# Shaping a nanobody against ribosomal protein bS6

How can a binder cover greasy and aromatic side chains without stranding the charged groups among them? This site, built from strands, a helix and loops, poses that problem. The target is the small ribosomal subunit protein bS6 from Acidobacteriota, and the binder is a nanobody. Every structure and outcome here is a computed prediction, and nothing has been measured.

Target sequence: MRLYDIVALVTPDLNDEDAQKVASEYRKILSDGGAEIVKDETWGRRRLAFPILRKREAYYHYFQVSAEPAAIAETERRMKLSDQVLRHLAVRADLELKRAAKSAVRQREKAAKRPPRPPAPMAPTVPPPSAEASAPAEKGEPS

Starting nanobody: QVQLQESGGGLVQAGGSLRLSCAASGNTFDLFLLGWYRQAPGKEREFVAAIAYSGGTEYADSVKGRFTISRDNAKNTVYLQMNSLKPEDTAVYYCASIISGYWGQGTQVTVSS

Computed backbone of the complex, before any changes:
């Protein structure tokens, strides 16, 4: 059993009651898969900073669960098939935080690829989670 | 999409303190994991600290006990309180959206002896 954070974005085409029913369906899927629900929170209907599937709002719902990976995988599979879930995220925050630290170490080892990135116009998506060494002269400096 | 803007850098004497801020904009989904990285002259960018929307944190060993990361989820702002600063902390400090891979412009921190 591991601790997971799950965020689901439910279509604004539903009213509040129906959006809560969608969240309750996923709570049941998690529980049926053996997950222990630690937190179950609506974060409410929020305006999106940019559209997702042409929607400018979404109902945010948050679960924190203790679960086996298989229960999470099944829940994600069902969310991906749903027309009512615009997007979801399921992460082990502890693992992702540690992975970020490892990625920084690996980036030091691959200096050949990605030197210090000037922020603005080169706000490149430098680290994929497994950021690897890149060319040392990649910094774009205006002349 | 995601935008990150650091502030709070400056010049400080060894033993001093600074507080960095990172104003983030974007969907909470994309801002779930935020962190600070730094790059000193002639060195590679290195991890400093990270924080999840849900509250978990991670620190580089070199800053544990001296630096504290926190976030205000209502403002989408992440902070780095840096205490007991040393000359080796001199670097450009970058805010990052770890899941989405966006970086800010950076803010210079210079610690003089």
């Amino acid at each position: 059993m591991r601790l997971y954070d799950i965020v689901a974005l439910v279509t604004p085409d539903l009213n509040d009651e129906d959006a809560q029913k969608v969240a309750s369906e996923y709570r049941k899927i998690l529980s049926d898969g053996g997950a222990e629900i630690v937190k179950d929170e609506t974060w409410g209907r929020r305006r999106l900073a940019f559209p997702i599937l042409r929607k400018r709002e979404a109902y945010y719902h948050y679960f924190q669960v203790s679960a086996e990976p298989a229960a999470i995988a099944e829940t994600e599979r069902r969310m991906k098939l749903s027309d009512q879930v615009l997007r979801h995220l399921a992460v082990r925050a502890d693992l992702e935080l540690k992975r970020a630290a490892k990625s920084a170490v690996r980036q030091r080892e691959k200096a050949a690829k990605r030197p210090p990135r000037p922020p603005a116009p080169m706000a490149p998506t430098v680290p994929p989670p497994s950021a690897e060494a890149s060319a040392p002269a990649e910094k774009g400096e205006p002349s | 999409q995601v935008q990150l803007q650091e502030s709070g850098g400056g010049l400080v004497q060894a033993g001093g303190s600074l507080r960095l801020s990172c104003a983030a904009s974007g969907n909470t989904f994309d801002l779930f994991l935020l962190g600070w990285y730094r790059q000193a002259p002639g060195k590679e960018r290195e991890f400093v600290a990270a924080i999840a929307y849900s509250g978990g944190t991670e620190y580089a060993d070199s800053v544990k006990g001296r630096f504290t990361i926190s976030r205000d989820n209502a403002k989408n702002t992440v902070y780095l309180q840096m205490n007991s600063l040393k000359p080796e902390d001199t670097a450009v400090y970058y805010c990052a959206s770890i899941i989405s891979g966006y970086w800010g412009q950076g803010t210079q921190v210079t610690v003089s002896s």

Numbering runs sequentially along each chain, without an antibody scheme. Mutations always change the binder, here in its CDR loops, and each variant is compared with the parent, the best design so far.

## I99F

Q: What happens when I99F puts an aromatic ring in CDR3?

A: The variant ranks better and becomes the parent. Ile99 rests against target Leu89, while Phe99 also reaches Val91 and Glu96, plausibly burying more surface. The pose shifts too: binder Tyr37 gains a hydrogen bond to the target's Ala100 backbone, and binder Glu46 loses its salt bridge to target Arg108.

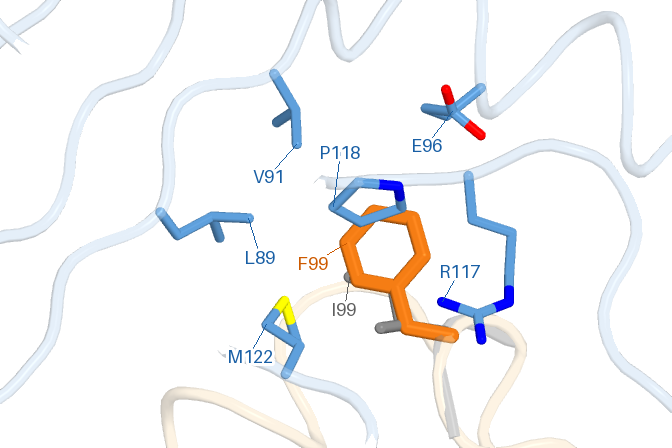
I99F near Leu89, Val91 and Glu96, with the old side chain gray, the new one orange and target residues blue. Throughout, dashed lines are the polar contacts of just the one model drawn; the discussion ignores those that don't recur across predictions.

## T28K

Q: How does T28K, in CDR1, fare?

A: It is far inferior by the score, so Thr28 stays. Threonine hydrogen-bonds to target Arg46 and lies against Tyr60, but the lysine variant has no reliable pose. A positive charge may sit poorly beside arginine and an aromatic ring.

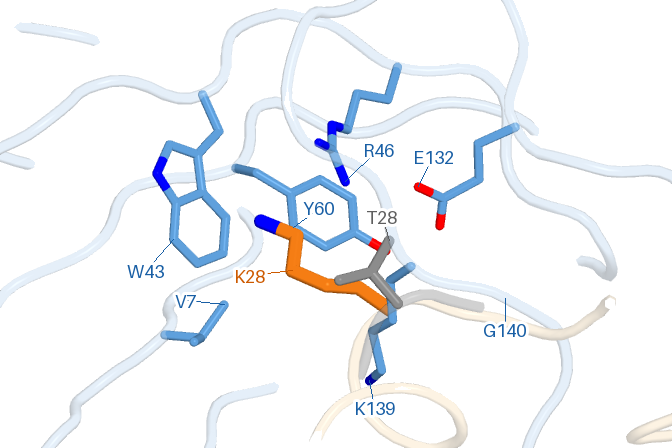
T28K overlaid on the parent's pose, near target Trp43, Arg46 and Tyr60.

## A52F

Q: What does A52F do in CDR2?

A: The modelled interface deteriorates sharply, and the mutation is dropped. Ala52 only grazes target Ala93 and Leu97, yet phenylalanine leaves the placement uncertain. Light contact need not mean room for a ring.

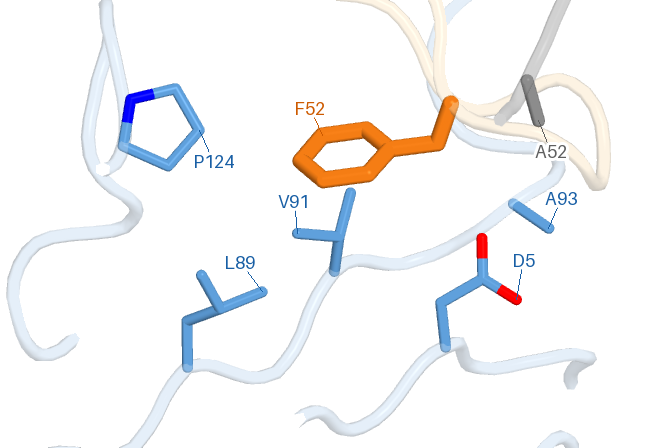
A52F with target Asp5, Leu89, Val91 and Ala93.

## S54G, T57S and E58D

Q: What follows from shortening three CDR2 side chains through S54G, T57S and E58D?

A: The variant ranks far worse and is discarded. In the parent, Ser54 hydrogen-bonds to target Asp5, Thr57 brushes Leu97, and Glu58 lies against that same leucine. The variant has no dependable pose, and this comparison cannot apportion the blame.

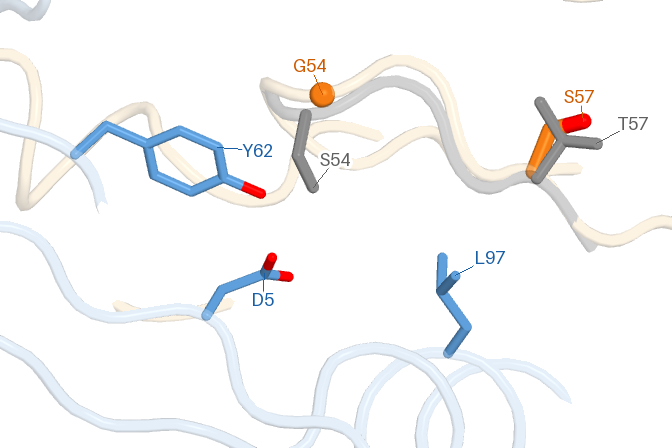
S54G and T57S overlaid on the parent's pose, near target Asp5, Tyr62 and Leu97.

## D30V

Q: What is the effect of D30V, which removes a CDR1 charge?

A: The result is far inferior by the score, so Asp30 remains. Aspartate touches Glu141 in the target's probably flexible tail, and with valine no convincing pose emerges. That contact hardly explains the loss.

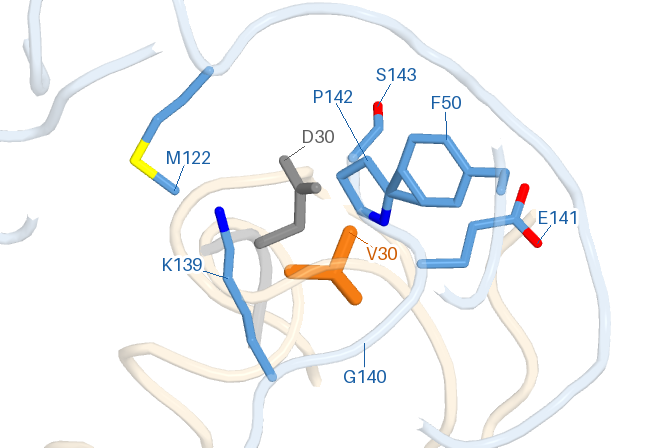
D30V overlaid on the parent's pose, near target Phe50, Lys139 and Glu141.

## F29S

Q: How does the design respond to F29S in CDR1?

A: It ranks much worse, and Phe29 is retained. The ring nestles against target Leu9, Arg87, His88 and Leu89, whereas the serine variant cannot be placed reliably. A small polar group probably leaves that patch uncovered.

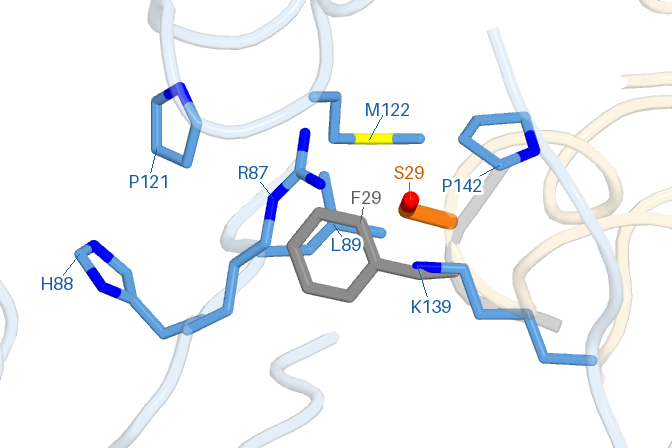
F29S overlaid on the parent's pose, near target Arg87, His88 and Leu89.

## S54H

Q: Where does S54H, in CDR2, leave the design?

A: Far worse in rank, so the parent stands. Serine's hydrogen bond to target Asp5 disappears, and histidine leans on Tyr62 in a shifted pose. A short hydroxyl seems to meet the carboxylate in a way the bulkier ring cannot.

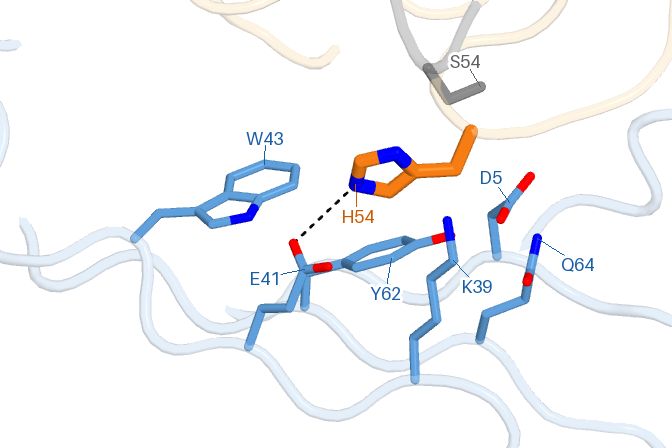
S54H with target Asp5, Trp43 and Tyr62.

## G101L

Q: What comes of adding a CDR3 side chain with G101L?

A: The modelled interface deteriorates badly, and glycine stays. Gly101 scarcely meets target Ser143, and the leucine variant lacks a trustworthy pose. Contacts offer little explanation, though the loop may need glycine's backbone freedom.

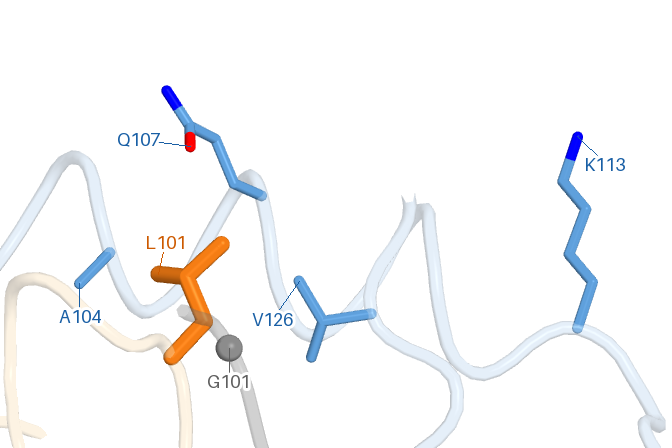
G101L with target Ala104, Gln107 and Lys113.

## A50E

Q: How does A50E, which adds a charge to CDR2, compare?

A: It ranks far worse and is set aside. Ala50 lightly touches target Leu97, while glutamate yields no settled pose. Confining a carboxylate beside leucine, near target Glu96, is likely to be costly.

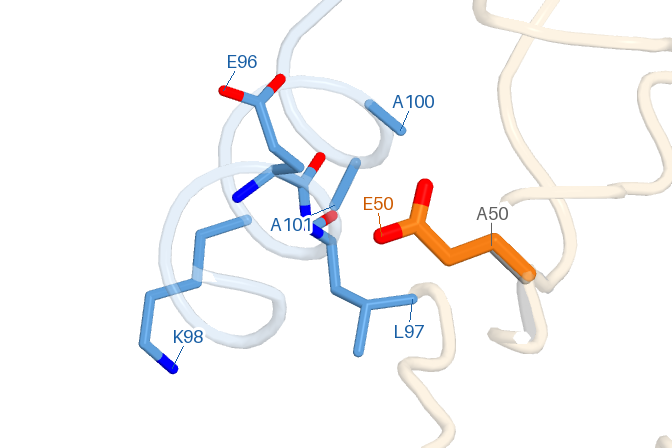
A50E overlaid on the parent's pose, near target Glu96, Leu97 and Ala100.

## I51V, Y53H and F99L

Q: What happens when I51V and Y53H in CDR2 accompany F99L in CDR3?

A: The variant is superior by the score, and all three mutations enter the parent. Val51 grazes target Leu97 as isoleucine does. His53 keeps tyrosine's contact with target Trp43 but not its hydrogen bond to Arg46. Leu99 keeps target Glu96 and gives up Leu89 and Val91.

The pose shifts, breaking the hydrogen bonds from binder Thr28 to target Arg46 and from binder Tyr37 to target Ala100. These lost contacts do not explain the gain, and this comparison credits no single mutation.

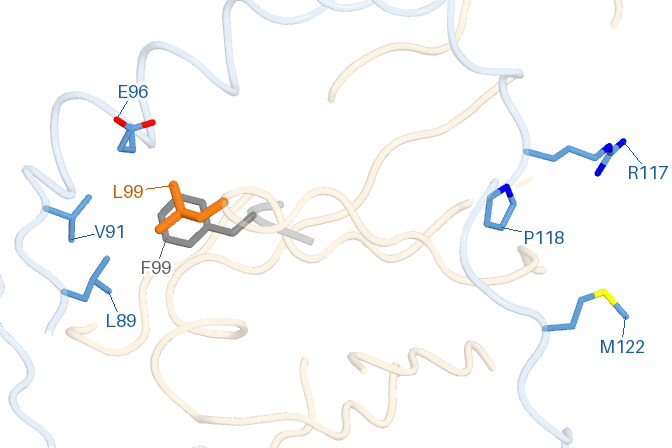
F99L with target Leu89, Val91 and Glu96.

## L99F

Q: What does restoring the CDR3 ring with L99F do?

A: The variant ranks far worse, so Leu99 stays. Phenylalanine adds target Val91 to the Glu96 contact as the pose moves, which does not account for the decline. Since the ring outranks isoleucine in the starting design, its value may depend on the surrounding residues and pose.

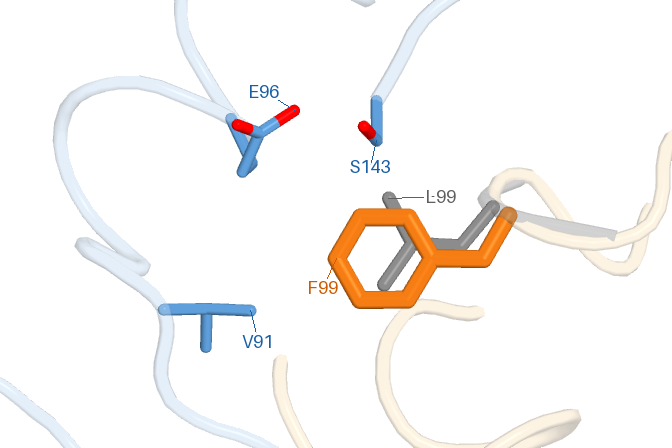
L99F with target Val91 and Glu96.

## V51I

Q: And if V51I is the only reversal?

A: The ranking is essentially unchanged, and the parent keeps Val51. Either residue just skims target Leu97, although the pose shifts. The extra carbon seems to matter little.

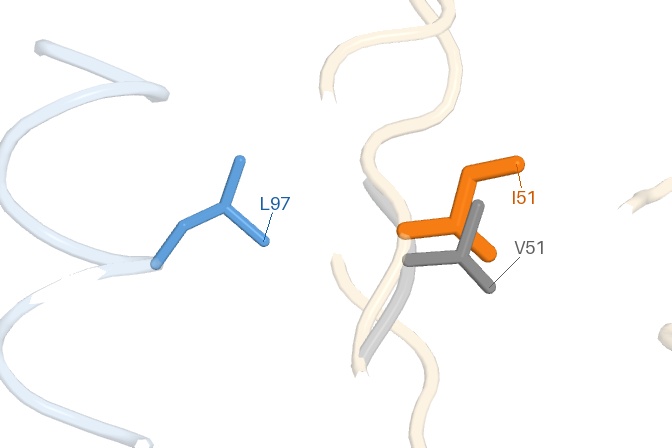
V51I beside target Leu97.

## H53N

Q: How does H53N, in CDR2, turn out?

A: It is much inferior by the score and is not kept. Histidine rests on target Trp43, but asparagine hardly reaches it in the altered pose. Tyrosine and histidine both make this contact, suggesting that the tryptophan favors an aromatic partner.

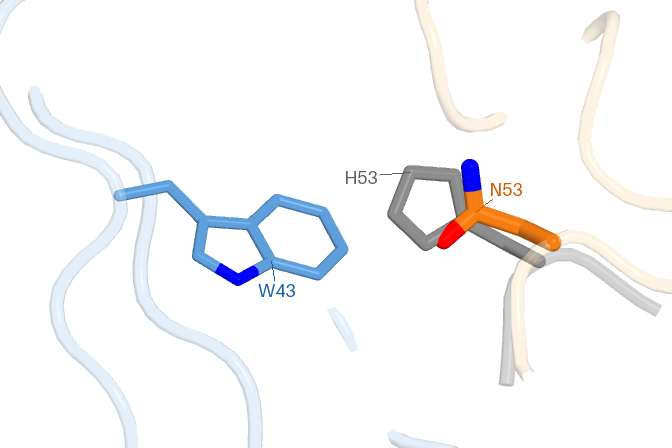
H53N beside target Trp43.

## T28S

Q: What follows when T28S removes a methyl group in CDR1?

A: The variant ranks worse, and threonine remains. Both residues lie against target Tyr60, and Ser28 adds a hydrogen bond to Arg46 and a backbone one to Tyr60. The pose shifts, bringing binder Phe47 onto target Ala104. These gains apparently fail to replace the methyl's nonpolar bulk.

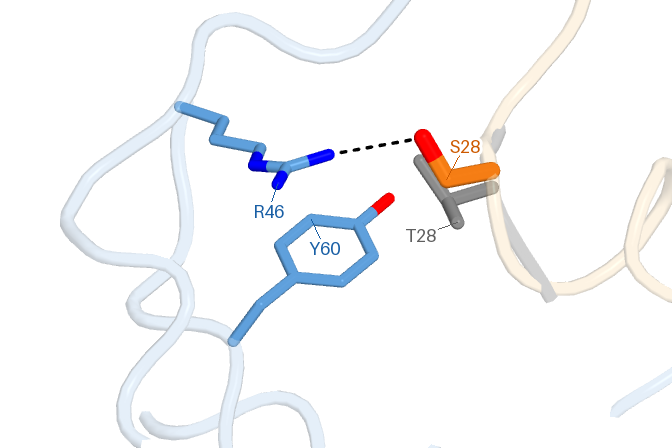
T28S with target Arg46 and Tyr60.

## E58D

Q: What does E58D do by itself in CDR2?

A: The modelled interface deteriorates severely, so Glu58 is kept. Glutamate lies along target Leu97 and Ala101, while aspartate gives no credible pose. With charge unchanged, length probably matters: glutamate offers more carbon to pack and holds its carboxylate farther out. This mutation may also contribute to the earlier triple variant's decline.

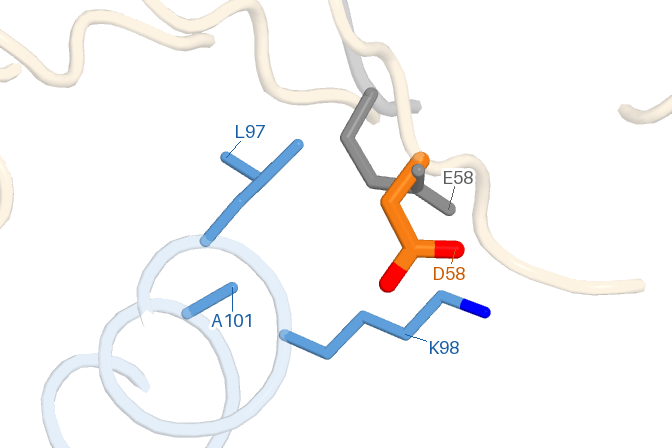
E58D with target Leu97, Lys98 and Ala101.

## T28I

Q: What results when T28I swaps a CDR1 hydroxyl for an ethyl group?

A: The variant ranks far better and becomes the parent. Threonine touches target Tyr60, whereas isoleucine spans Val7, Trp43 and Tyr60. In the shifted pose, binder Phe29 also gains contact with target His88. Together with lysine and serine, this suggests a hydrophobic niche that rewards nonpolar bulk over hydrogen bonding.

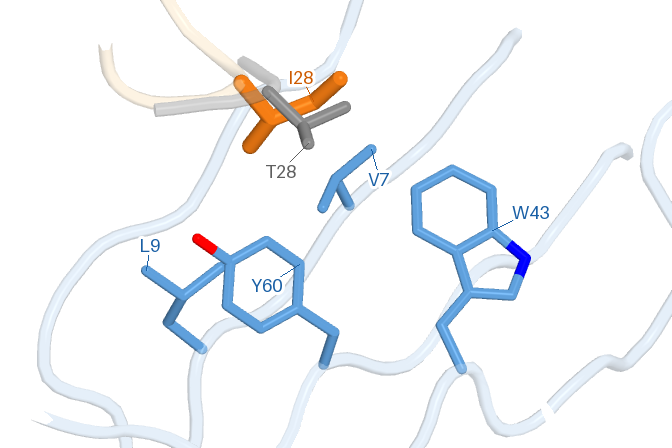
T28I with target Val7, Leu9, Trp43 and Tyr60.

## The resulting design

The best design carries T28I, I51V, Y53H and I99L relative to the start. It ranks far better than the starting nanobody, and its interface is predicted with confidence.

Final sequence: QVQLQESGGGLVQAGGSLRLSCAASGNIFDLFLLGWYRQAPGKEREFVAAVAHSGGTEYADSVKGRFTISRDNAKNTVYLQMNSLKPEDTAVYYCASILSGYWGQGTQVTVSS

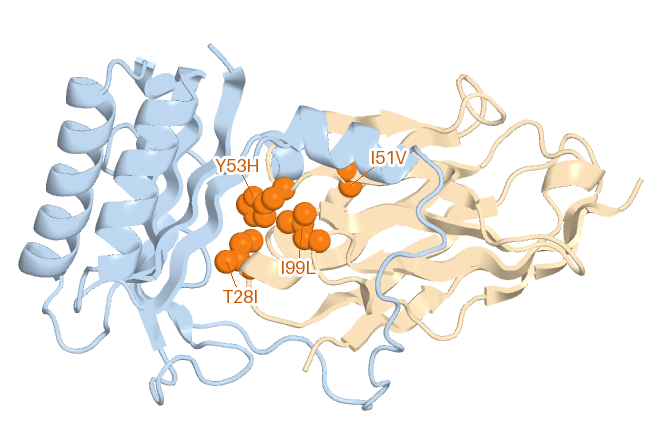
The final complex, with the target pale blue, the binder pale orange and side chains that differ from the start as orange spheres.

## What this target wants

The predictions favor a hydrophobic CDR1 over the target's strands. Binder Ile28 covers Val7, Trp43 and Tyr60, and Phe29 covers Leu9 and Arg87 through Leu89. Binder Phe32, never varied, meets Asp5, Val7, Leu89 and Val91, while Asn27, also untested, hydrogen-bonds to the target backbone at Ala49 and Phe50.

In CDR2, they favor a ring at 53 against target Trp43, serine at 54 for Asp5, and glutamate's length at 58 along Leu97. Position 51 accepts valine or isoleucine. In CDR3, leucine at 99 suits this background, meeting target Leu89 and Glu96. Binder Leu33, Phe47 and Ile98 add packing on the target's helix.

The predictions argue against lysine or serine at binder position 28, shrinking 29, 53 or 58, charge at 50, valine at 30, and bulk at 52, 54 or 101. They favor well-fitted side chains over simply adding contacts.